User: The target is a bacterial NusG-like N-terminal domain-containing protein.

Target sequence: MGKNVNGSEKQWYVIQTNPKEDSLASLVLAQQGIHTYQPFMEKYVFHARKKTLKKYPLFPNYLFVRIMPVEGEFHKIRWCRGVRRILLDNYQPVPIEEEFISGLYTLEDKSSGVIKKPVEFQPGDVVRIKSGPLKDLYGIFETWGSDEGRVKILVEMVNNRAKVVMHASLIEKG

Starting minibinder sequence: MKEEEKEKIAELKSELVEKLENMGEDEFMDKIAATGNAKLIIIAMLFIGAYKILPEEEFEEFFEKNAKQFEELLEEIKKQ

Structure prediction before any mutation:
């Protein structure tokens, strides 16, 4: 009887896809019965009168797979269409820490399946005013105000830019 | 952790973040991927993921815990 590998557990590995072939590779891997994961985030896309929420991969051109670390599994993956390679070190696939993957899972919103970052404003961020007399106008976040939870933003006005101070709860990243 | 080490880690973080913000994620990852070094690619993914997802305080803690790996990443990204 050959050496027993039943003591091995499934581990996460990283797949690099061919450029722009994340979806193809994910589909083909799934057709082979391989457990795949690709984390997504949301980003707003702005056109003149419209704000649209779009999903983007957290890591474009990379997928995670959970497999038994045996040659048969790696062989299947290497020959899947859309797969460029399994990341190797010294000819061995490099496993990802379980905590990294489980951390991503805990950050996903259960209803949407995407990661939603807590709001954290940086100078230069475009923000939208949610209520009040300036509702639906866009501004540029400058800084946090006093300890009262206020923010300072620049709003484009007809004749100049105006500095406006308001509570952070009244704005959102645009 | 010693005060000197904390200062070095803070400088490391600032410099690596500056590189990421100046280059953008796509260029940053492409440059690291071009090395062909799987461990560096994974380290870059850890860095970019944490930068994009974690609040500042948690990101600082995460960065400190992985500072040696991120130092290696910075050295590579600084090369032409």
């Amino acid at each position: 009887m050959g050496k027993n590998v039943n003591g091995s557990e499934k581990q996460w590995y990283v797949i690099q896809t061919n450029p722009k072939e994340d979806s193809l590779a994910s589909l083909v891997l799934a057709q082979q019965g391989i457990h795949t994961y690709q984390p997504f985030m949301e980003k707003y896309v702005f056109h003149a009168r419209k704000k649209t929420l779009k999903k983007y991969p957290l890591f474009p051109n990379y997928l995670f797979v959970r497999i038994m670390p045996v040659e048969g599994e790696f062989h299947k993956i290497r020959w899947c269409r859309g797969v460029r390679r399994i990341l190797l070190d010294n000819y061995q696939p490099v496993p990802i820490e379980e905590e990294f993957i489980s951390g991503l899972y805990t950050l996903e919103d259960k209803s949407s399946g995407v990661i939603k970052k807590p709001v954290e404003f940086q100078p230069g961020d475009v923000v939208r005013i949610k209520s009040g007399p300036l509702k639906d106008l866009y501004g540029i976040f400058e800084t946090w105000g006093s300890d009262e939870g206020r923010v300072k933003i620049l709003v484009e006005m007809v004749n100049n830019r105006a500095k406006v101070v308001m509570h952070a709860s009244l704005i959102e990243k645009g | 952790m010693k005060e000197e080490e904390k200062e070095k880690i803070a400088e490391l973080k600032s410099e690596l973040v500056e590189k990421l913000e100046n280059m953008g994620e796509d260029e940053f990852m492409d440059k690291i991927a071009a090395t062909g070094n799987a461990k560096l690619i994974i380290i870059a993914m850890l860095f970019i993921g944490a930068y994009k997802i974690l609040p500042e305080e948690e990101f600082e803690e995460f960065f400190e815990k992985n500072a040696k790996q991120f130092e290696e990443l910075l050295e590579e990204i600084k090369k032409q």

All structures and binding effects here come from computation rather than measurement.

The first step is I53H. The binder's Ile53 rests against target Leu58, Leu107 and Ile115. What does histidine do there?

Model: It comes out far behind in the prediction, so the starting design remains the baseline. No reliable bound arrangement emerges, so new contacts are unknown. A polar ring probably suits this hydrophobic patch poorly.

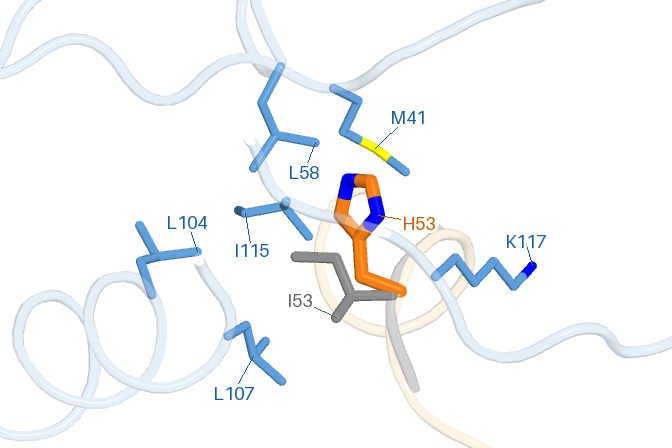
I53H near target Leu58, Leu107 and Ile115, with the old side chain gray, the new one orange and target residues blue. In every panel, a dashed line is a polar contact in that particular model; the text goes by what most predictions agree on, which may be fewer bonds.

User: What about E56S? The binder's Glu56, in helix 4, has no lasting target contact.

Model: Predicted binding is about the same, and the baseline stays. Ser56 gains a backbone hydrogen bond with target Glu120, which apparently adds little.

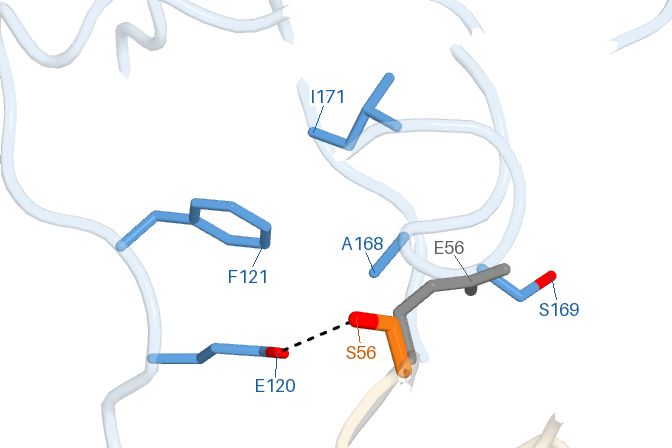
E56S with target Glu120, Phe121 and Ser169.

User: Ile42, in binder helix 3, touches target Val14, Val94 and Ile96. How does I42F fare?

Model: It is expected to be a much weaker binder and is dropped. Phe42 keeps Val14 and Ile96 but trades Val94 for target Phe100. The binder shifts, losing its Lys39 salt bridge to target Asp89 and its Ile41 contact with target Tyr62. The ring may be too bulky.

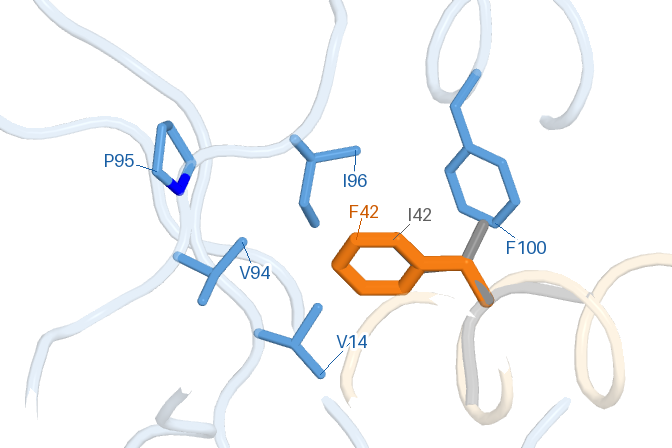
I42F among target Val14, Val94, Ile96 and Phe100.

User: On the same helix, Met45 meets target Val14, Phe59, Tyr62 and Phe64. And M45V?

Model: The modelled interaction gets weaker, so methionine stays. Val45 reaches only Phe59, and binder Lys52 loses target Met41. A short, branched side chain probably cannot span this largely aromatic patch.

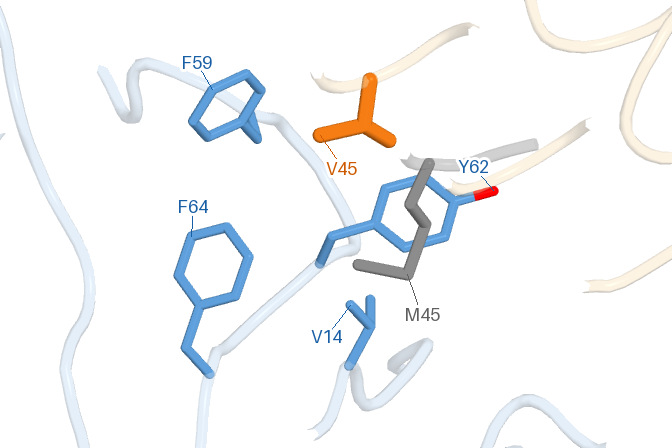
M45V with target Val14, Phe59, Tyr62 and Phe64.

User: Ala33, in binder helix 2, only grazes target Gln16, Tyr62 and Arg85. What happens with A33M?

Model: The mutation is computed to be strongly unfavorable and is discarded. Met33 lies against Gln16 and Tyr62, while binder Lys52 loses target Met41. Room may be limited, though the contacts do not explain so large a penalty.

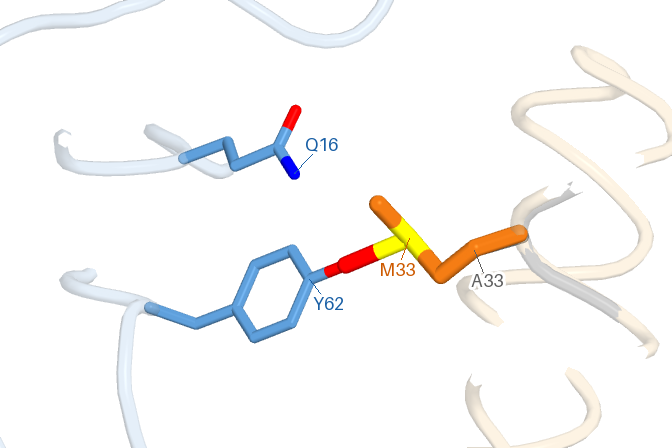
A33M beside target Gln16 and Tyr62.

User: Also in helix 2, Met29 leans on target Tyr62. What does M29A give?

Model: This variant is predicted to bind far more weakly, so Met29 remains. Ala29 has no steady partner, and the binder moves. Its Glu21 picks up target Leu170, but its Lys39 loses target Asp89 and its Ile53 loses target Leu58. Methionine's reach likely helps hold the binder in position.

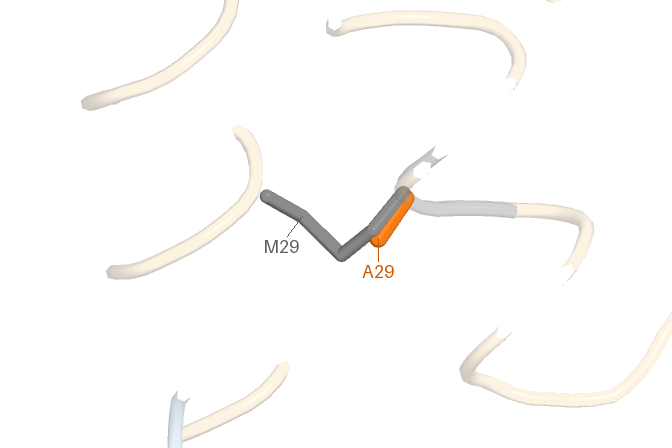
M29A, with no target residue near enough to draw.

User: Lys52, in binder helix 3, touches target Met41 and Leu58 and hydrogen-bonds to the Leu58 backbone. How about K52R?

Model: Arginine comes out behind in the prediction and is not kept. The binder shifts, but Arg52 makes the same contacts, which leaves the result unexplained.

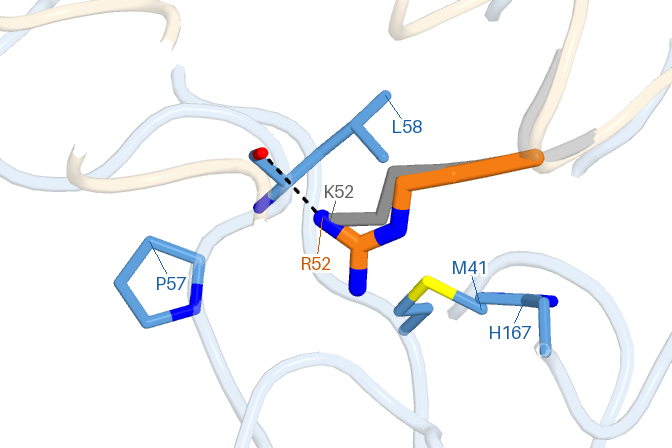
K52R near target Met41, Pro57 and Leu58.

User: Gly49, also in helix 3, just brushes target Phe59. What follows from G49A?

Model: The modelled interaction gets stronger, and G49A joins the baseline. Ala49 meets target Phe100. As the binder resettles, its Ile48, Ile53 and Pro55 gain target Phe59, Met41 and Pro118, respectively, while target Leu58 loses the Lys52 hydrogen bond and the Ile53 contact. The methyl group plausibly fills a small gap, and alanine also favors a helix more than glycine does.

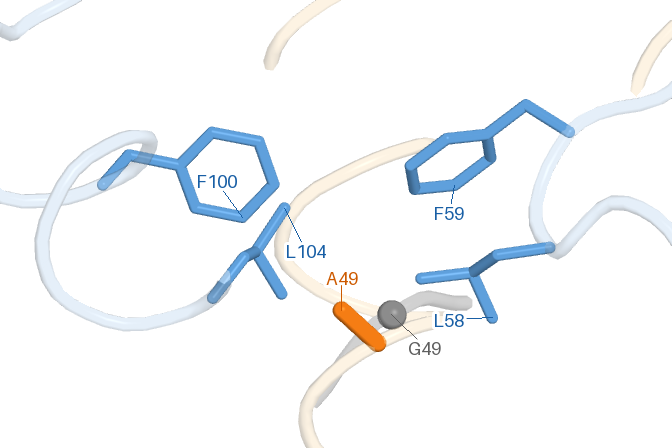
G49A with target Leu58, Phe59 and Phe100.

User: Binder Ile53 now sits against target Met41, Leu107 and Ile115. What about I53N?

Model: A far weaker binder is expected, so isoleucine stays. Asn53 holds only Leu107. The binder shifts: its Ala49 swaps target Phe100 for Phe59, and its Pro55 leaves target Pro118. Binder Leu54 gains Leu107, and binder Glu58 forms a salt bridge with target Lys110. As with histidine, polarity seems costly in this oily patch.

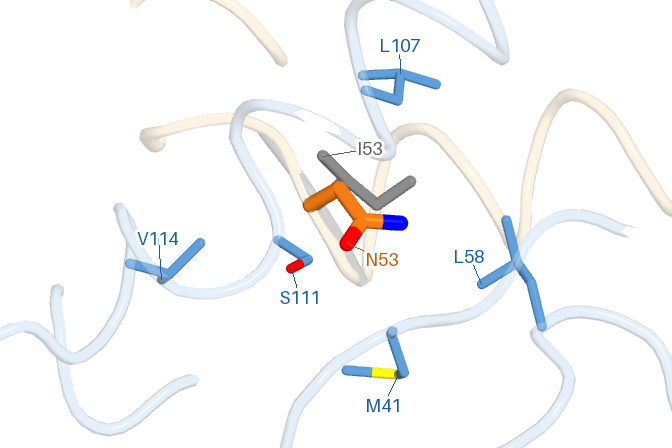
I53N near target Met41, Leu58 and Leu107.

User: Ser14, in binder helix 1, has no regular partner on the target. Does S14Y matter?

Model: The prediction is essentially level, and the baseline is unchanged. Tyr14 finds no partner either, probably because it lies outside the interface.

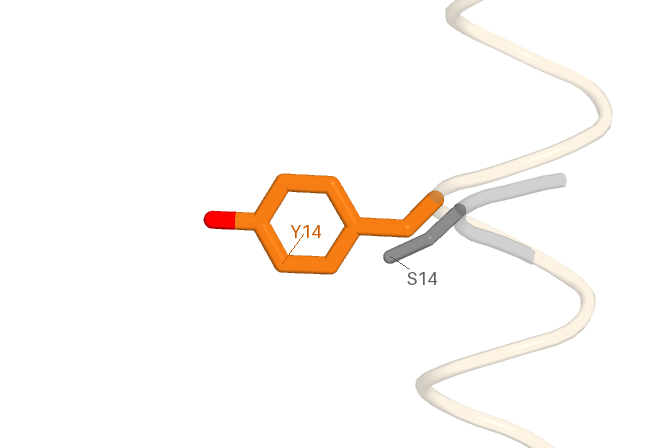
S14Y, with no target residue within drawing range.

User: The next step pairs I41T with P55Y. Ile41, in binder helix 3, touches target Tyr62 and Leu87, and Pro55, in a binder loop, touches target Pro118. What results?

Model: Together they are computed to be very unfavorable, and neither is kept. Thr41 retains only Leu87, while Tyr55 still meets Pro118. Binder Ala38 and Lys52 gain hydrogen bonds to the backbones of target Leu88 and Leu58. Binder Ala49 moves from target Phe100 to Phe59, which binder Ile48 loses. Reduced hydrophobic contact or a looser loop could be responsible, but the mutations cannot be separated.

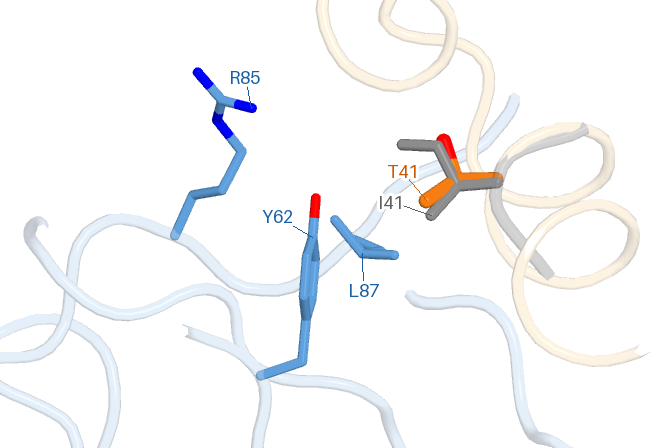
I41T with target Tyr62, Arg85 and Leu87.

User: With Ala49 present, binder Lys52 touches target Met41 and Leu58 without the hydrogen bond. How does K52R do here?

Model: It is again predicted to bind more weakly, so lysine remains. Arg52 keeps both partners, but binder Ile53 loses Met41 and binder Pro55 loses target Pro118. Arginine's broader tip may fit less well on either baseline.

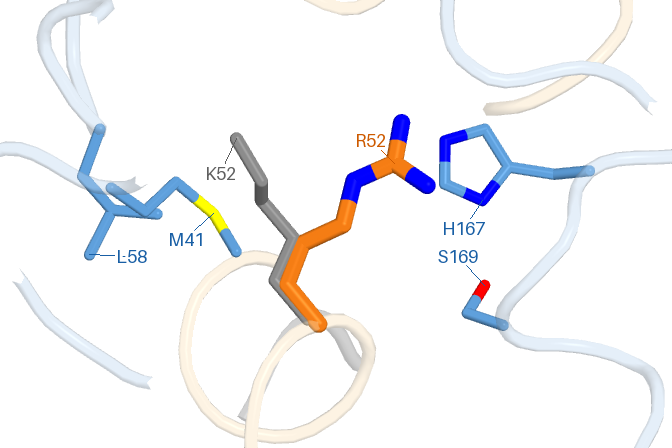
K52R beside target Met41, Leu58 and His167.

User: Binder Ala33 now lightly touches target Tyr62 and Arg85. What does A33L do?

Model: It falls far behind in the prediction and is set aside. Leu33 only skims target Gln16, Tyr62, Arg85 and Leu87. The binder shifts and its Lys52 regains the backbone hydrogen bond to target Leu58, but its Lys39, Ile41 and Ile42 lose target Asp89, Tyr62 and Val94, respectively. Together with A33M, this suggests the position needs a small residue.

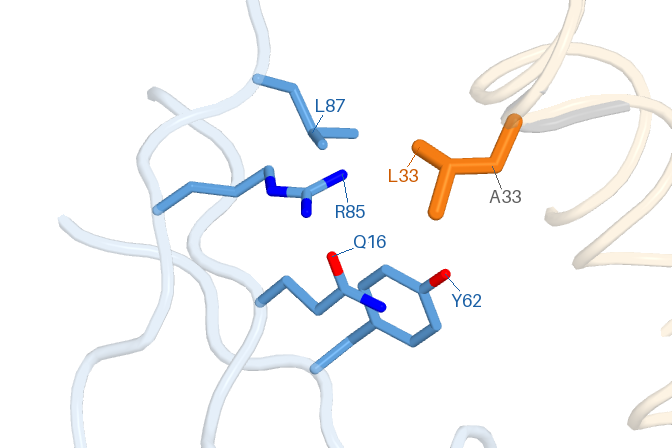
A33L among target Gln16, Tyr62, Arg85 and Leu87.

User: What about L46K together with E56S? Leu46, in binder helix 3, rests on target Phe100, and binder Glu56 has no stable contact.

Model: The pair is predicted to bind more tightly, and both mutations enter the baseline. Lys46 keeps Phe100 and adds a salt bridge to target Glu97. Ser56 grazes target Glu120, and binder Lys52 gains a hydrogen bond to target Tyr56. Lysine's hydrocarbon stem can cover a ring while its charged tip reaches an acid. E56S alone changes little on the starting design, so L46K is the likelier contributor, though it is not tested alone.

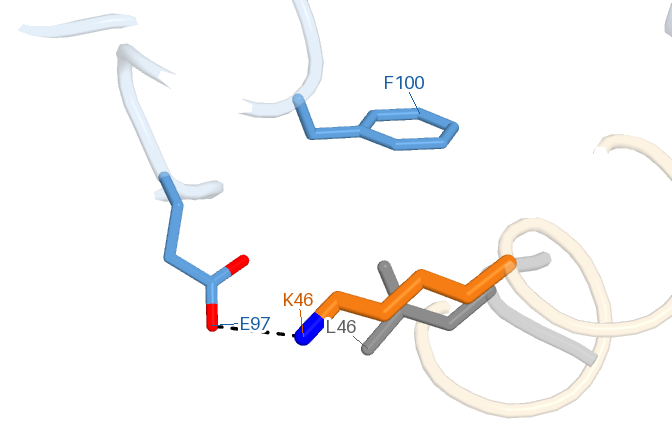
L46K with target Glu97 and Phe100.

User: And M45K with K52Q? Binder Met45 contacts target Val14, Phe59, Tyr62 and Phe64, while binder Lys52 touches target Met41, Tyr56 and Leu58, hydrogen-bonding to Tyr56.

Model: The modelled interaction gets much weaker, and the baseline holds. Lys45 keeps only Phe59 and Tyr62, and Gln52 only Met41. In the shifted binder, Ala49 gains target Leu58 and Phe59, and Ile53 gains Leu58. However, its Met29, Ala38 and Ile48 lose target Tyr62, Val94 and Phe59, respectively. Burying a charge and losing the hydrogen bond could both hurt, so neither mutation can be singled out.

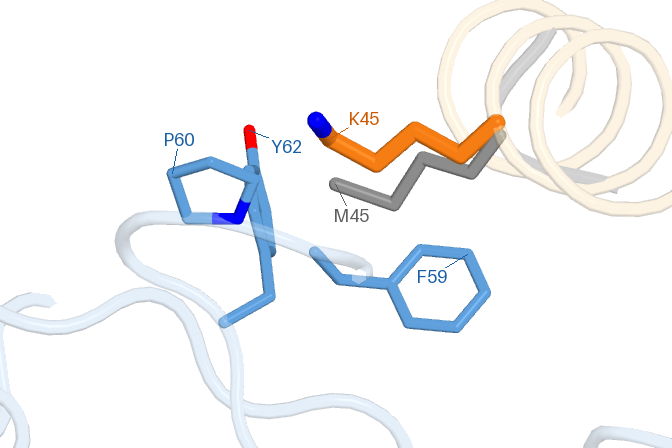
M45K near target Phe59, Pro60 and Tyr62.

User: Which design is best overall, and what does this target want?

Model: The design carrying L46K, G49A and E56S is best, and it is expected to be a far stronger binder than the start.

Its sequence: MKEEEKEKIAELKSELVEKLENMGEDEFMDKIAATGNAKLIIIAMKFIAAYKILPSEEFEEFFEKNAKQFEELLEEIKKQ

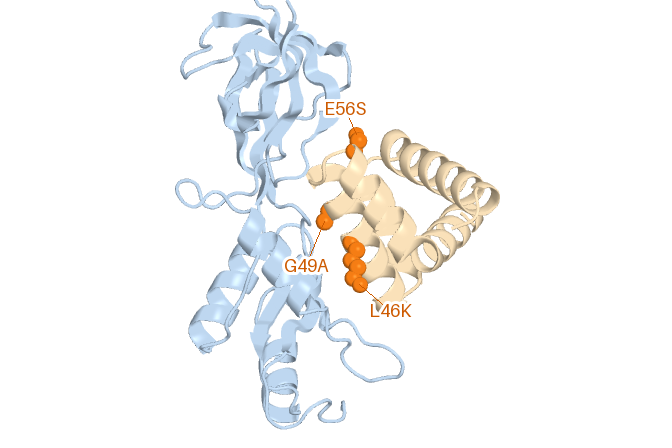
The whole final complex, with the target pale blue, the binder pale orange and the changed side chains as orange spheres.

The predictions favor a largely hydrophobic face on binder helix 3. Ala38 and Ile41 cover target Leu87, Ile42 fits against target Val14, Val94 and Ile96, and the long Met45 spans target Phe59, Tyr62 and Phe64. Further along, binder Ile48 meets Phe59, Ala49 offers a methyl group to target Phe100, and Ile53 supplies a nonpolar partner for target Met41, Leu107 and Ile115. From helix 2, Met29 reaches Tyr62.

Binder lysines add the polar contacts: Lys39 with target Asp89, Lys46 with target Glu97 and Lys52 with target Tyr56.

On the binder, the predictions disfavor extra bulk at 33 and 42, shorter side chains at 29 and 45, polar residues at 53 and arginine at 52.